# Designing a nanobody against RNA polymerase subunit sigma-24

The target is RNA polymerase subunit sigma-24 from the Patescibacteria group.

Target sequence: MKKGSFEAFYNKNLDRIYRYVFFRVGRNRDVCEDLVSEIFMKALKHFEKYDPDISESAWIYRIAHNHLANHFRDTKQSADIDDVKFFLVGERGEETIITQEEQRHLYEALDKLEPDERRIVTMKYIEGYSYKEMSAVLDRTADALKVATHRTVKKLRSLLKSKKDYVSP

Starting nanobody, numbered sequentially along the chain: EVQLVESGGGLVQPGGSLRLSCAASGRTDSIIFMGWFRQAPGQEREFVALIVLRGGRTDYSDSAKGRFTISRDNAKNTVYLQMNSLKPEDTGVYFCAAFLGRGGGNFYWGQGTQVTVSS

Co-folded model of the target and the binder:
């Protein structure tokens, strides 16, 4: 199969990788942009050599994951998860405050999921991967991922409903 | 919305040197890294060198490493490629590229500058 240009690759993957990194390093945009730049610098260096019959999504996801893991090891600093939540709900304000509460409930519900459940649902709904793309990244069939995702969404809905009942005075 | 203008190409003998320049204008505050690619006749564009504008980190293709140096003028939105020990295999059109961050997701090419290494 003929490989597309790096331009097309960059445009397709930038936002997904940005969300992957941002969620895991907090809302420091400078740190996130530095890491994203480094990830795509690595991808660019090796782009001509990567086999296009291998999943593009699996390839860039692995680069991003390994780079981020090295970053946390080297800096010994944790990202502020609350800062990531603020970025996902936008800038501060009354509507932002309400959205922050909804995001906090979602984040807490996500934390109650098993790690593989959380990874599947965040890949699908936060990072925006198709089941075909997830299949290549996670080495599971697209049909199995679809079933697992639907089951996880039902579990997540149950967790959010329980949370809503407690918070809804 | 970013414009890139390359200069410095030309004809040079094997073993010679050239210095390419790429001046960026327009929405340059959105650029996260700039680089150089080249295209030989009948070939696809290949990566040559890259510089991350914040922090100044660089990377090179295997063929460029040790012979080419990418650098940036701190006072200008200009990136340079110093090419030393040039070989006939380095012949091609050299394109500057600028990669914009989130919010546009685009990158831009210059029009290219010809480098010919021939005895």
């Amino acid at each position: 199969m003929k490989k597309g240009s790096f331009e097309a690759f960059y445009n397709k993957n930038l936002d997904r990788i940005y969300r992957y990194v941002f969620f895991r390093v907090g809302r420091n945009r400078d740190v996130c942009e530095d890491l994203v730049s480094e990830i795509f610098m690595k991808a660019l260096k090796h782009f001509e050599k990567y086999d296009p019959d291998i999943s593009e999504s699996a390839w860039i996801y692995r680069i991003a994951h390994n780079h981020l893991a090295n970053h946390f090891r080297d800096t010994k600093q944790s990202a502020d998860i609350d800062d990531v939540k603020f970025f996902l709900v936008g800038e501060r304000g009354e509507e932002t405050i309400i959205t922050q509460e909804e995001q906090r409930h979602l984040y807490e519900a996500l934390d109650k999921l098993e790690p593989d459940e959380r990874r599947i649902v965040t890949m699908k709904y936060i990072e925006g991967y198709s089941y075909k793309e997830m299949s290549a990244v996670l080495d599971r069939t697209a049909d199995a991922l679809k079933v697992a995702t639907h089951r996880t969404v039902k579990k997540l809905r149950s967790l959010l409903k329980s949370k809503k009942d407690y918070v809804s005075p | 919305e970013v414009q890139l203008v390359e200069s410095g190409g030309g004809l040079v003998q094997p073993g010679g040197s050239l210095r390419l320049s790429c001046a960026a204008s327009g929405r340059t505050d959105s650029i996260i890294f700039m680089g150089w690619f080249r295209q030989a006749p009948g070939q696809e564009r290949e990566f040559v060198a890259l510089i991350v504008l914040r922090g100044g980190r660089t990377d090179y293709s295997d063929s460029a490493k040790g012979r080419f140096t990418i650098s940036r003028d701190n006072a200008k939105n200009t990136v340079y490629l110093q090419m030393n020990s040039l070989k006939p295999e380095d012949t091609g059109v050299y394109f500057c590229a600028a990669f914009l961050g989130r919010g546009g997701g685009n990158f831009y090419w210059g029009q290219g500058t010809q480098v010919t290494v021939s005895s």

Every structure and effect described here comes from a computer prediction of the interface, not from measurement.

## The CDR loops along the target's helices

The first step changes the nanobody's isoleucine 32 to tryptophan, phenylalanine 33 to valine and arginine 54 to proline. Ile32 grazes the target's Tyr10 and Ser37, Phe33 rests against those residues and Phe40, and Arg54 forms salt bridges with the target's Asp30 and Asp34.

The predicted effect is strongly negative, and the starting design remains the template, the sequence on which the next step builds. The variant has no reliable placement on the target. Added bulk, a lost ring and a stiffer, uncharged loop could each contribute.

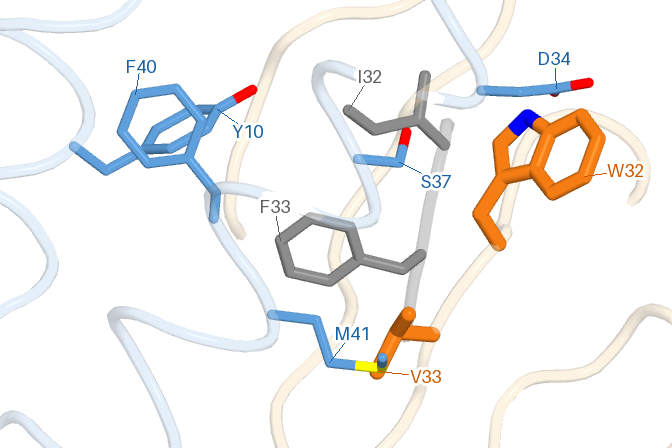
Phenylalanine 33 to valine and isoleucine 32 to tryptophan near Tyr10, Ser37 and Phe40, with old side chains gray, new ones orange and target residues blue. In every panel, a dashed line is a polar contact in that particular model; the text goes by what most predictions agree on, which may be fewer bonds.

Next comes phenylalanine 33 to tyrosine alone, adding a hydroxyl to the ring that meets the target's Tyr10, Ser37 and Phe40.

The modelled interaction is essentially unchanged, so the template keeps Phe33. Tyrosine hydrogen-bonds to the target backbone at Ser37 and Met41 and still lies against Ser37 and Phe40, while the nanobody's Gly105 gains a backbone hydrogen bond to the target's Asn11. The new bonds may only offset the lost packing on Tyr10 and the cost of taking a hydroxyl out of water.

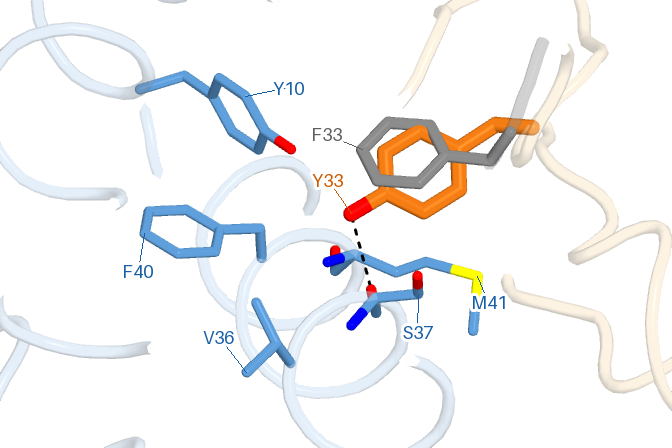
Phenylalanine 33 to tyrosine, with the target's Tyr10, Ser37, Phe40 and Met41.

In CDR3, the nanobody's Phe99 sits against the target's aromatic Phe6 and Tyr10. This step changes phenylalanine 99 to tryptophan.

The variant scores below the template and is dropped. No dependable binding position emerges. Tryptophan keeps the aromatic character, so its larger double ring may simply fit the space poorly.

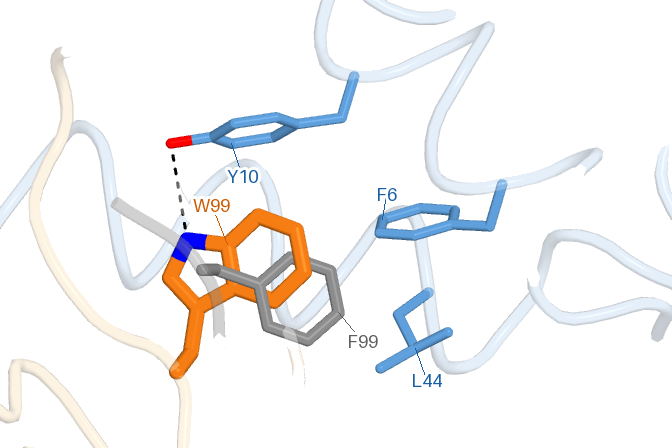
Phenylalanine 99 to tryptophan beside the target's Phe6, Tyr10 and Leu44.

Two CDR2 substitutions follow: leucine 50 to isoleucine and arginine 54 to methionine. Leu50 contacts the target's Met41 and Leu44, and Arg54 pairs with its Asp30 and Asp34.

The predicted effect is neutral, and neither is kept. Ile50 reaches the same hydrophobic partners, but Met54 makes no lasting contact. Elsewhere in the nanobody, Asn106 settles against the target's Tyr10 and Leu14, and Asp59 loses its packing on the target's Met41. The salt bridges at position 54 seem dispensable here, although other changes may mask their loss.

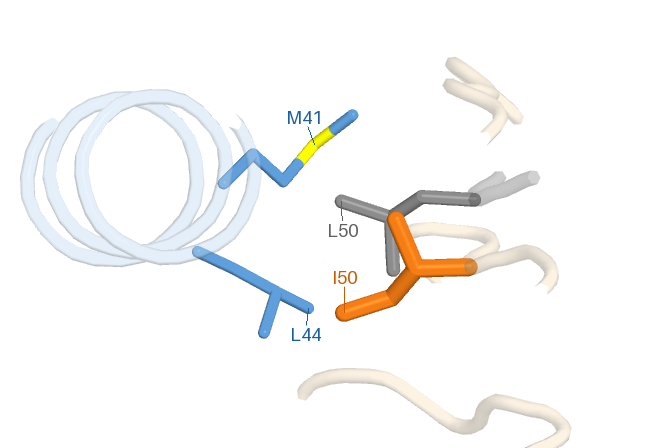
Leucine 50 to isoleucine next to the target's Met41 and Leu44.

## CDR3 and its neighbours near Phe6, Tyr10 and Leu14

This step changes phenylalanine 99 to glutamate, replacing the ring that touches the target's Phe6 and Tyr10 with an acid.

The modelled interaction gets much weaker, and Phe99 stays. The prediction cannot settle on a bound arrangement. A carboxylate is costly to bury without a compensating partner, which probably makes it a bad match for this aromatic patch.

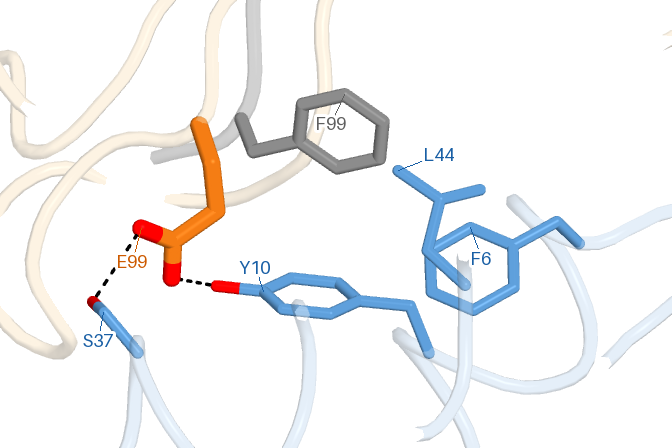
Phenylalanine 99 to glutamate, with the target's Phe6, Tyr10, Ser37 and Leu44.

Now isoleucine 32 goes to asparagine, arginine 102 to leucine and glycine 105 to alanine. All three old residues make only glancing contact with the target: Ile32 with Tyr10 and Ser37, Arg102 with Leu14, Asp15 and Tyr18, and Gly105 with Tyr10, Asn11 and Leu14.

The variant scores about level with the template, which stays as it is. Asn32 remains peripheral and Ala105 has no consistent partner, but Leu102 nestles against the target's Leu14, Asp15 and Tyr18. The nanobody's Asn106 also packs against the target's Tyr10 and Leu14 and hydrogen-bonds to its Asn11. The contacts do not explain why this brings no gain.

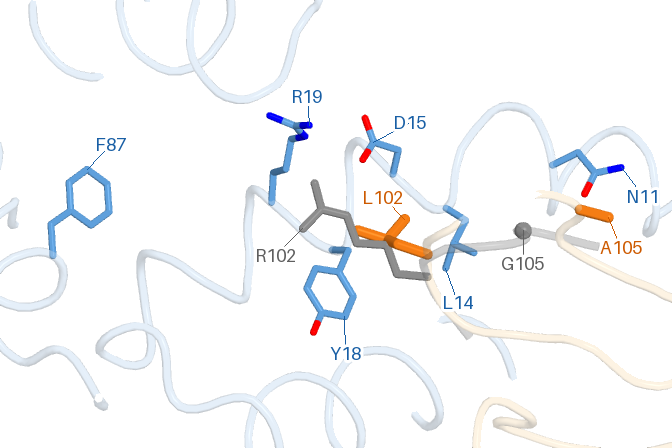
Arginine 102 to leucine and glycine 105 to alanine near the target's Asn11, Leu14, Asp15 and Tyr18.

The next step pairs phenylalanine 33 to valine with arginine 57 to glycine. Phe33 lies on the target's Tyr10, Ser37 and Phe40, while Arg57 forms a salt bridge with its Glu38.

The predicted effect is negative, with no trustworthy pose, and both are discarded. Valine may be too short to replace the ring, and glycine cannot make the salt bridge. Val33 has now appeared in two poorer variants, though never alone.

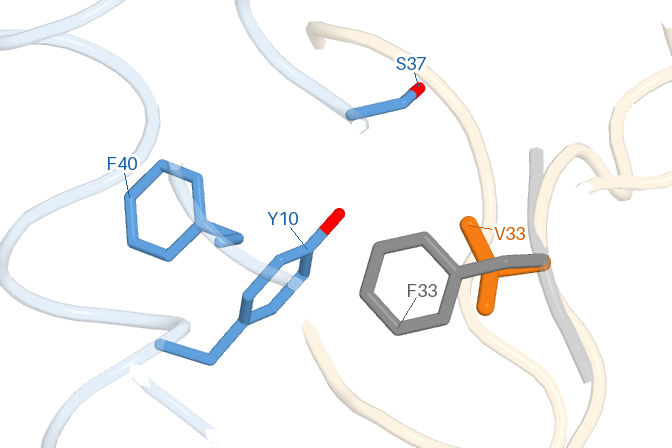
Phenylalanine 33 to valine near the target's Tyr10, Ser37 and Phe40, with the variant laid onto the template's pose.

Leucine 50 to aspartate, threonine 58 to leucine and phenylalanine 99 to leucine come together. On the target, Leu50 covers Met41 and Leu44, Thr58 just brushes Met41, and Phe99 meets Phe6 and Tyr10.

This combination scores below the template and is set aside. Its position on the target is uncertain. A charge facing Met41 and Leu44 is a plausible cause, as is the missing ring at position 99, but the two cannot be separated.

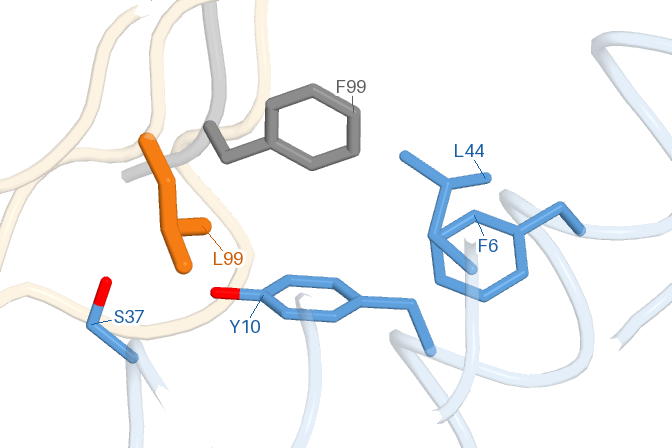
Phenylalanine 99 to leucine, with the target's Phe6, Tyr10, Ser37 and Leu44.

Glycine 105 to alanine is then tested alone. The glycine lightly touches the target's Tyr10, Asn11 and Leu14.

The modelled interaction holds steady, and the template is unchanged. Ala105 finds no stable contact, while its neighbour Asn106 again packs against the target's Tyr10 and hydrogen-bonds to Asn11. The methyl group may nudge the loop, with no net predicted benefit.

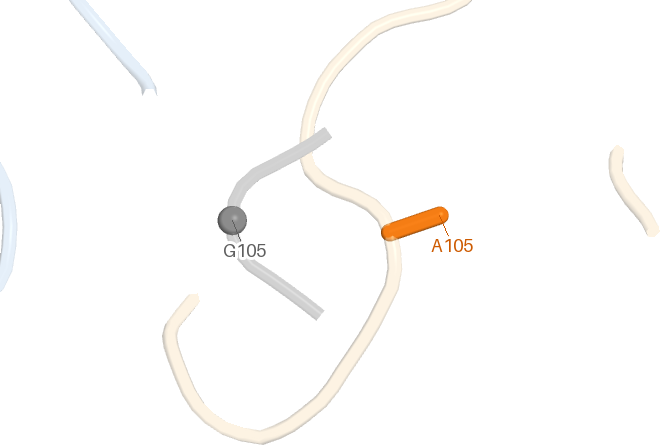
Glycine 105 to alanine, with the old binder laid onto the new pose and no target residue near enough to draw.

## CDR2 and the stretch from Asp30 to Met41

The nanobody's Val52 leans on the target's Met41. This step lengthens it by one carbon, changing valine 52 to isoleucine.

The predicted effect is positive, and Ile52 enters the template. It keeps the Met41 contact and also reaches the target's Ser37 and Glu38. The extra carbon likely fills space along the helix while preserving valine's branched shape.

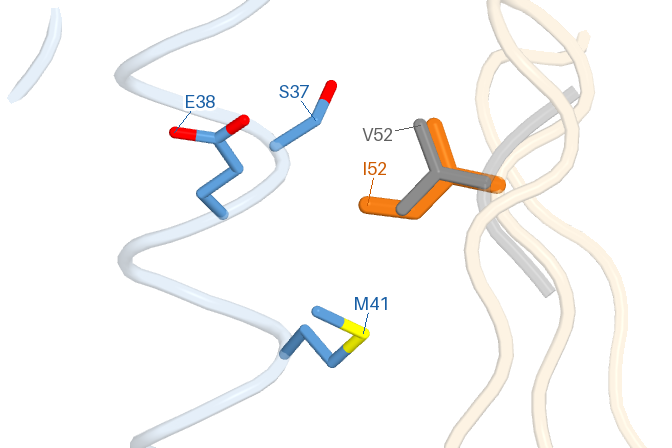
Valine 52 to isoleucine against the target's Ser37, Glu38 and Met41.

Arginine 54 to glutamate reverses the charge of a side chain that lies against the target's Asp30 and Asp34 and forms salt bridges with both.

The variant scores far below the template, so Arg54 stays. No convincing complex is predicted. Since uncharged methionine was tolerated earlier alongside Ile50, repulsion from the aspartates is a likelier explanation than the lost salt bridges alone.

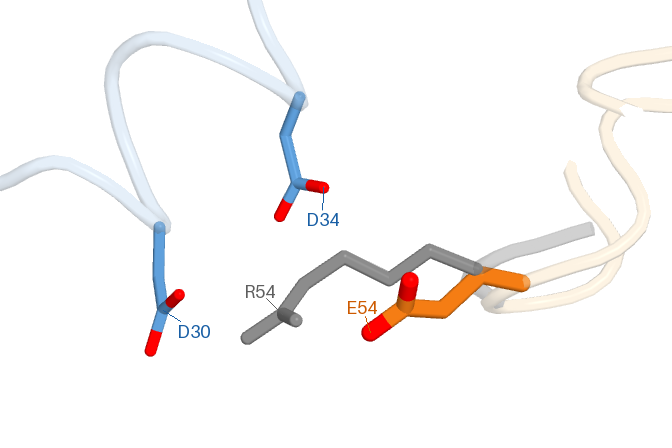
Arginine 54 to glutamate by the target's Asp30 and Asp34.

## Around Glu33, Ser37 and Met41

This step combines isoleucine 32 to leucine with glycine 105 to alanine. Ile32 skims the target's Tyr10 and Ser37, and Gly105 its Asn11 and Leu14.

The modelled interaction gets stronger, and both substitutions join the template. Leu32 packs against the target's Glu33. Ala105 again lacks a steady contact, while the nanobody's Asn106 hydrogen-bonds to the target's Asn11. Alanine alone was neutral on the earlier template, which points tentatively to leucine, whose branching farther from the backbone may help it reach Glu33.

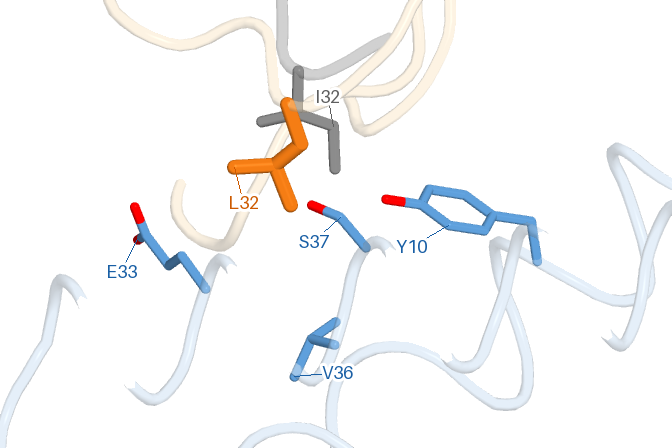
Isoleucine 32 to leucine, with the target's Tyr10, Glu33, Val36 and Ser37.

Next are leucine 32 to valine, leucine 50 to valine and threonine 58 to tryptophan. Leu32 touches the target's Glu33 and Leu50 its Met41 and Leu44, while Thr58 sits at the fringe of Met41.

The predicted effect is negligible, and none is adopted. On the target, Val32 shifts to Ser37, Val50 keeps both partners, and Trp58 still hardly reaches Met41. The nanobody's Arg102 gains packing on the target's Leu14, its Arg57 loses packing on Met41, and its Glu46 approaches the like-charged Glu48 of the target. Small gains and losses may cancel.

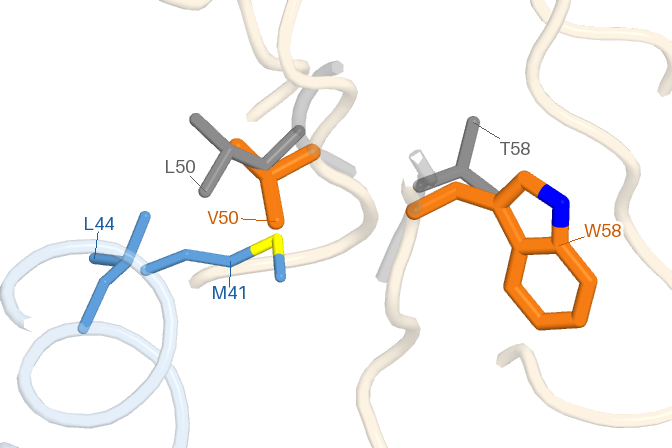
Leucine 50 to valine and threonine 58 to tryptophan near the target's Met41 and Leu44.

Another step changes phenylalanine 33 to leucine, glycine 101 to arginine and phenylalanine 107 to valine. Phe33 rests on the target's Tyr10, Ser37 and Phe40, Gly101 grazes its Leu14, and Phe107 lies against its Glu7.

The variant scores above the template, and all three are carried forward. Leu33 now contacts the target's Met41, Arg101 forms a salt bridge with its Glu33, and Val107 touches both Glu7 and Tyr10. The nanobody's other rings trade partners: Phe37 picks up the target's Phe6, Phe99 switches from Phe6 to Leu44, and Phe47 leaves Leu44. The nanobody's Glu46 also sits near the target's Glu48. Both the salt bridge and the repacking could help, and no substitution can be credited individually.

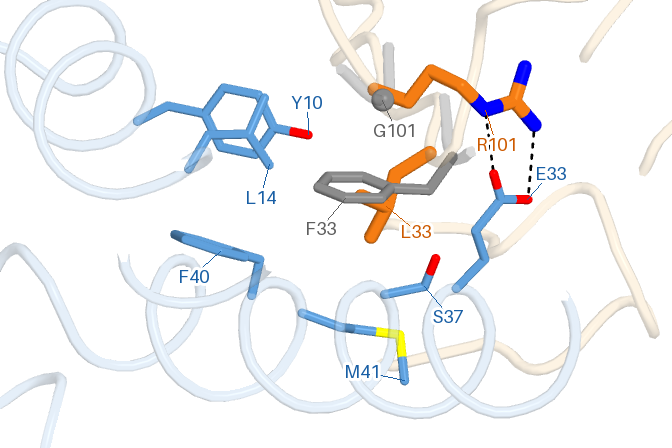
Phenylalanine 33 to leucine and glycine 101 to arginine, with the target's Tyr10, Glu33, Ser37, Phe40 and Met41.

Then come arginine 57 to glutamine, phenylalanine 99 to tyrosine and arginine 102 to glycine. Arg57 pairs with the target's Glu38, Phe99 lies on its Tyr10 and Leu44, and Arg102 makes faint contact with its Leu14.

The modelled interaction gets weaker, so the template stands. Gln57 rests on the target's Met41 with no salt bridge, Tyr99 contacts its Phe6 and Tyr10, and Gly102 only brushes its Leu14 and Asp15. The nanobody's Phe47 regains the target's Leu44 as Phe37 loses Phe6. Losing the Glu38 pairing may matter, but so may the new hydroxyl or a more flexible CDR3.

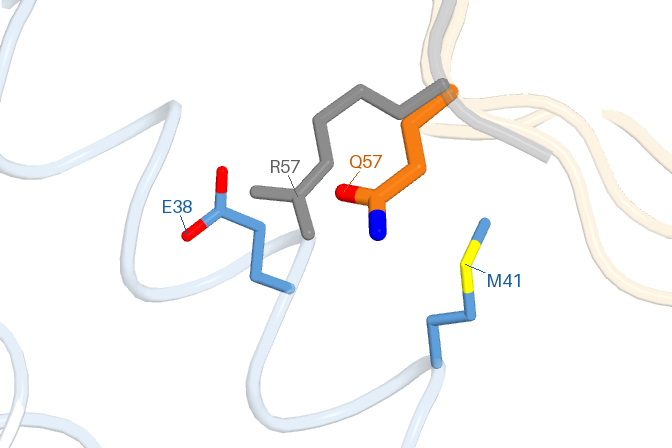
Arginine 57 to glutamine beside the target's Glu38 and Met41.

## The interface as a whole

The best design carries Leu32, Leu33, Ile52, Arg101, Ala105 and Val107. It scores far above the starting nanobody, and its predicted interface is moderately confident.

Final sequence: EVQLVESGGGLVQPGGSLRLSCAASGRTDSILLMGWFRQAPGQEREFVALIILRGGRTDYSDSAKGRFTISRDNAKNTVYLQMNSLKPEDTGVYFCAAFLRRGGANVYWGQGTQVTVSS

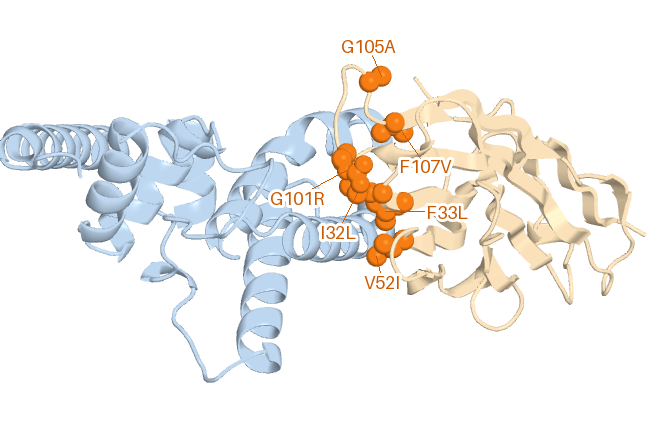
The final complex, with the target pale blue, the nanobody pale orange and side chains that differ from the start as orange spheres.

The predictions favor hydrophobic side chains over the target's Phe6, Tyr10, Met41 and Leu44. At nanobody position 99, they prefer phenylalanine to tryptophan or glutamate. Isoleucine at 52 is the one gain isolated to a single substitution, while position 50 appears to accept leucine, isoleucine or valine. Leucines at 32 and 33 and valine at 107 are supported only in combinations, and Ala105 may help Asn106 reach the target's Asn11.

Around this core, the models favor complementary charges: the nanobody's Arg54 faces the target's Asp30 and Asp34, Arg57 faces Glu38, Arg101 faces Glu33, and Asp59 faces Lys45. They argue most clearly against an acid at nanobody position 54 or 99. With less certainty, since these changes never came alone, they also discourage aspartate at 50, valine at 33 and giving up the arginine at 57.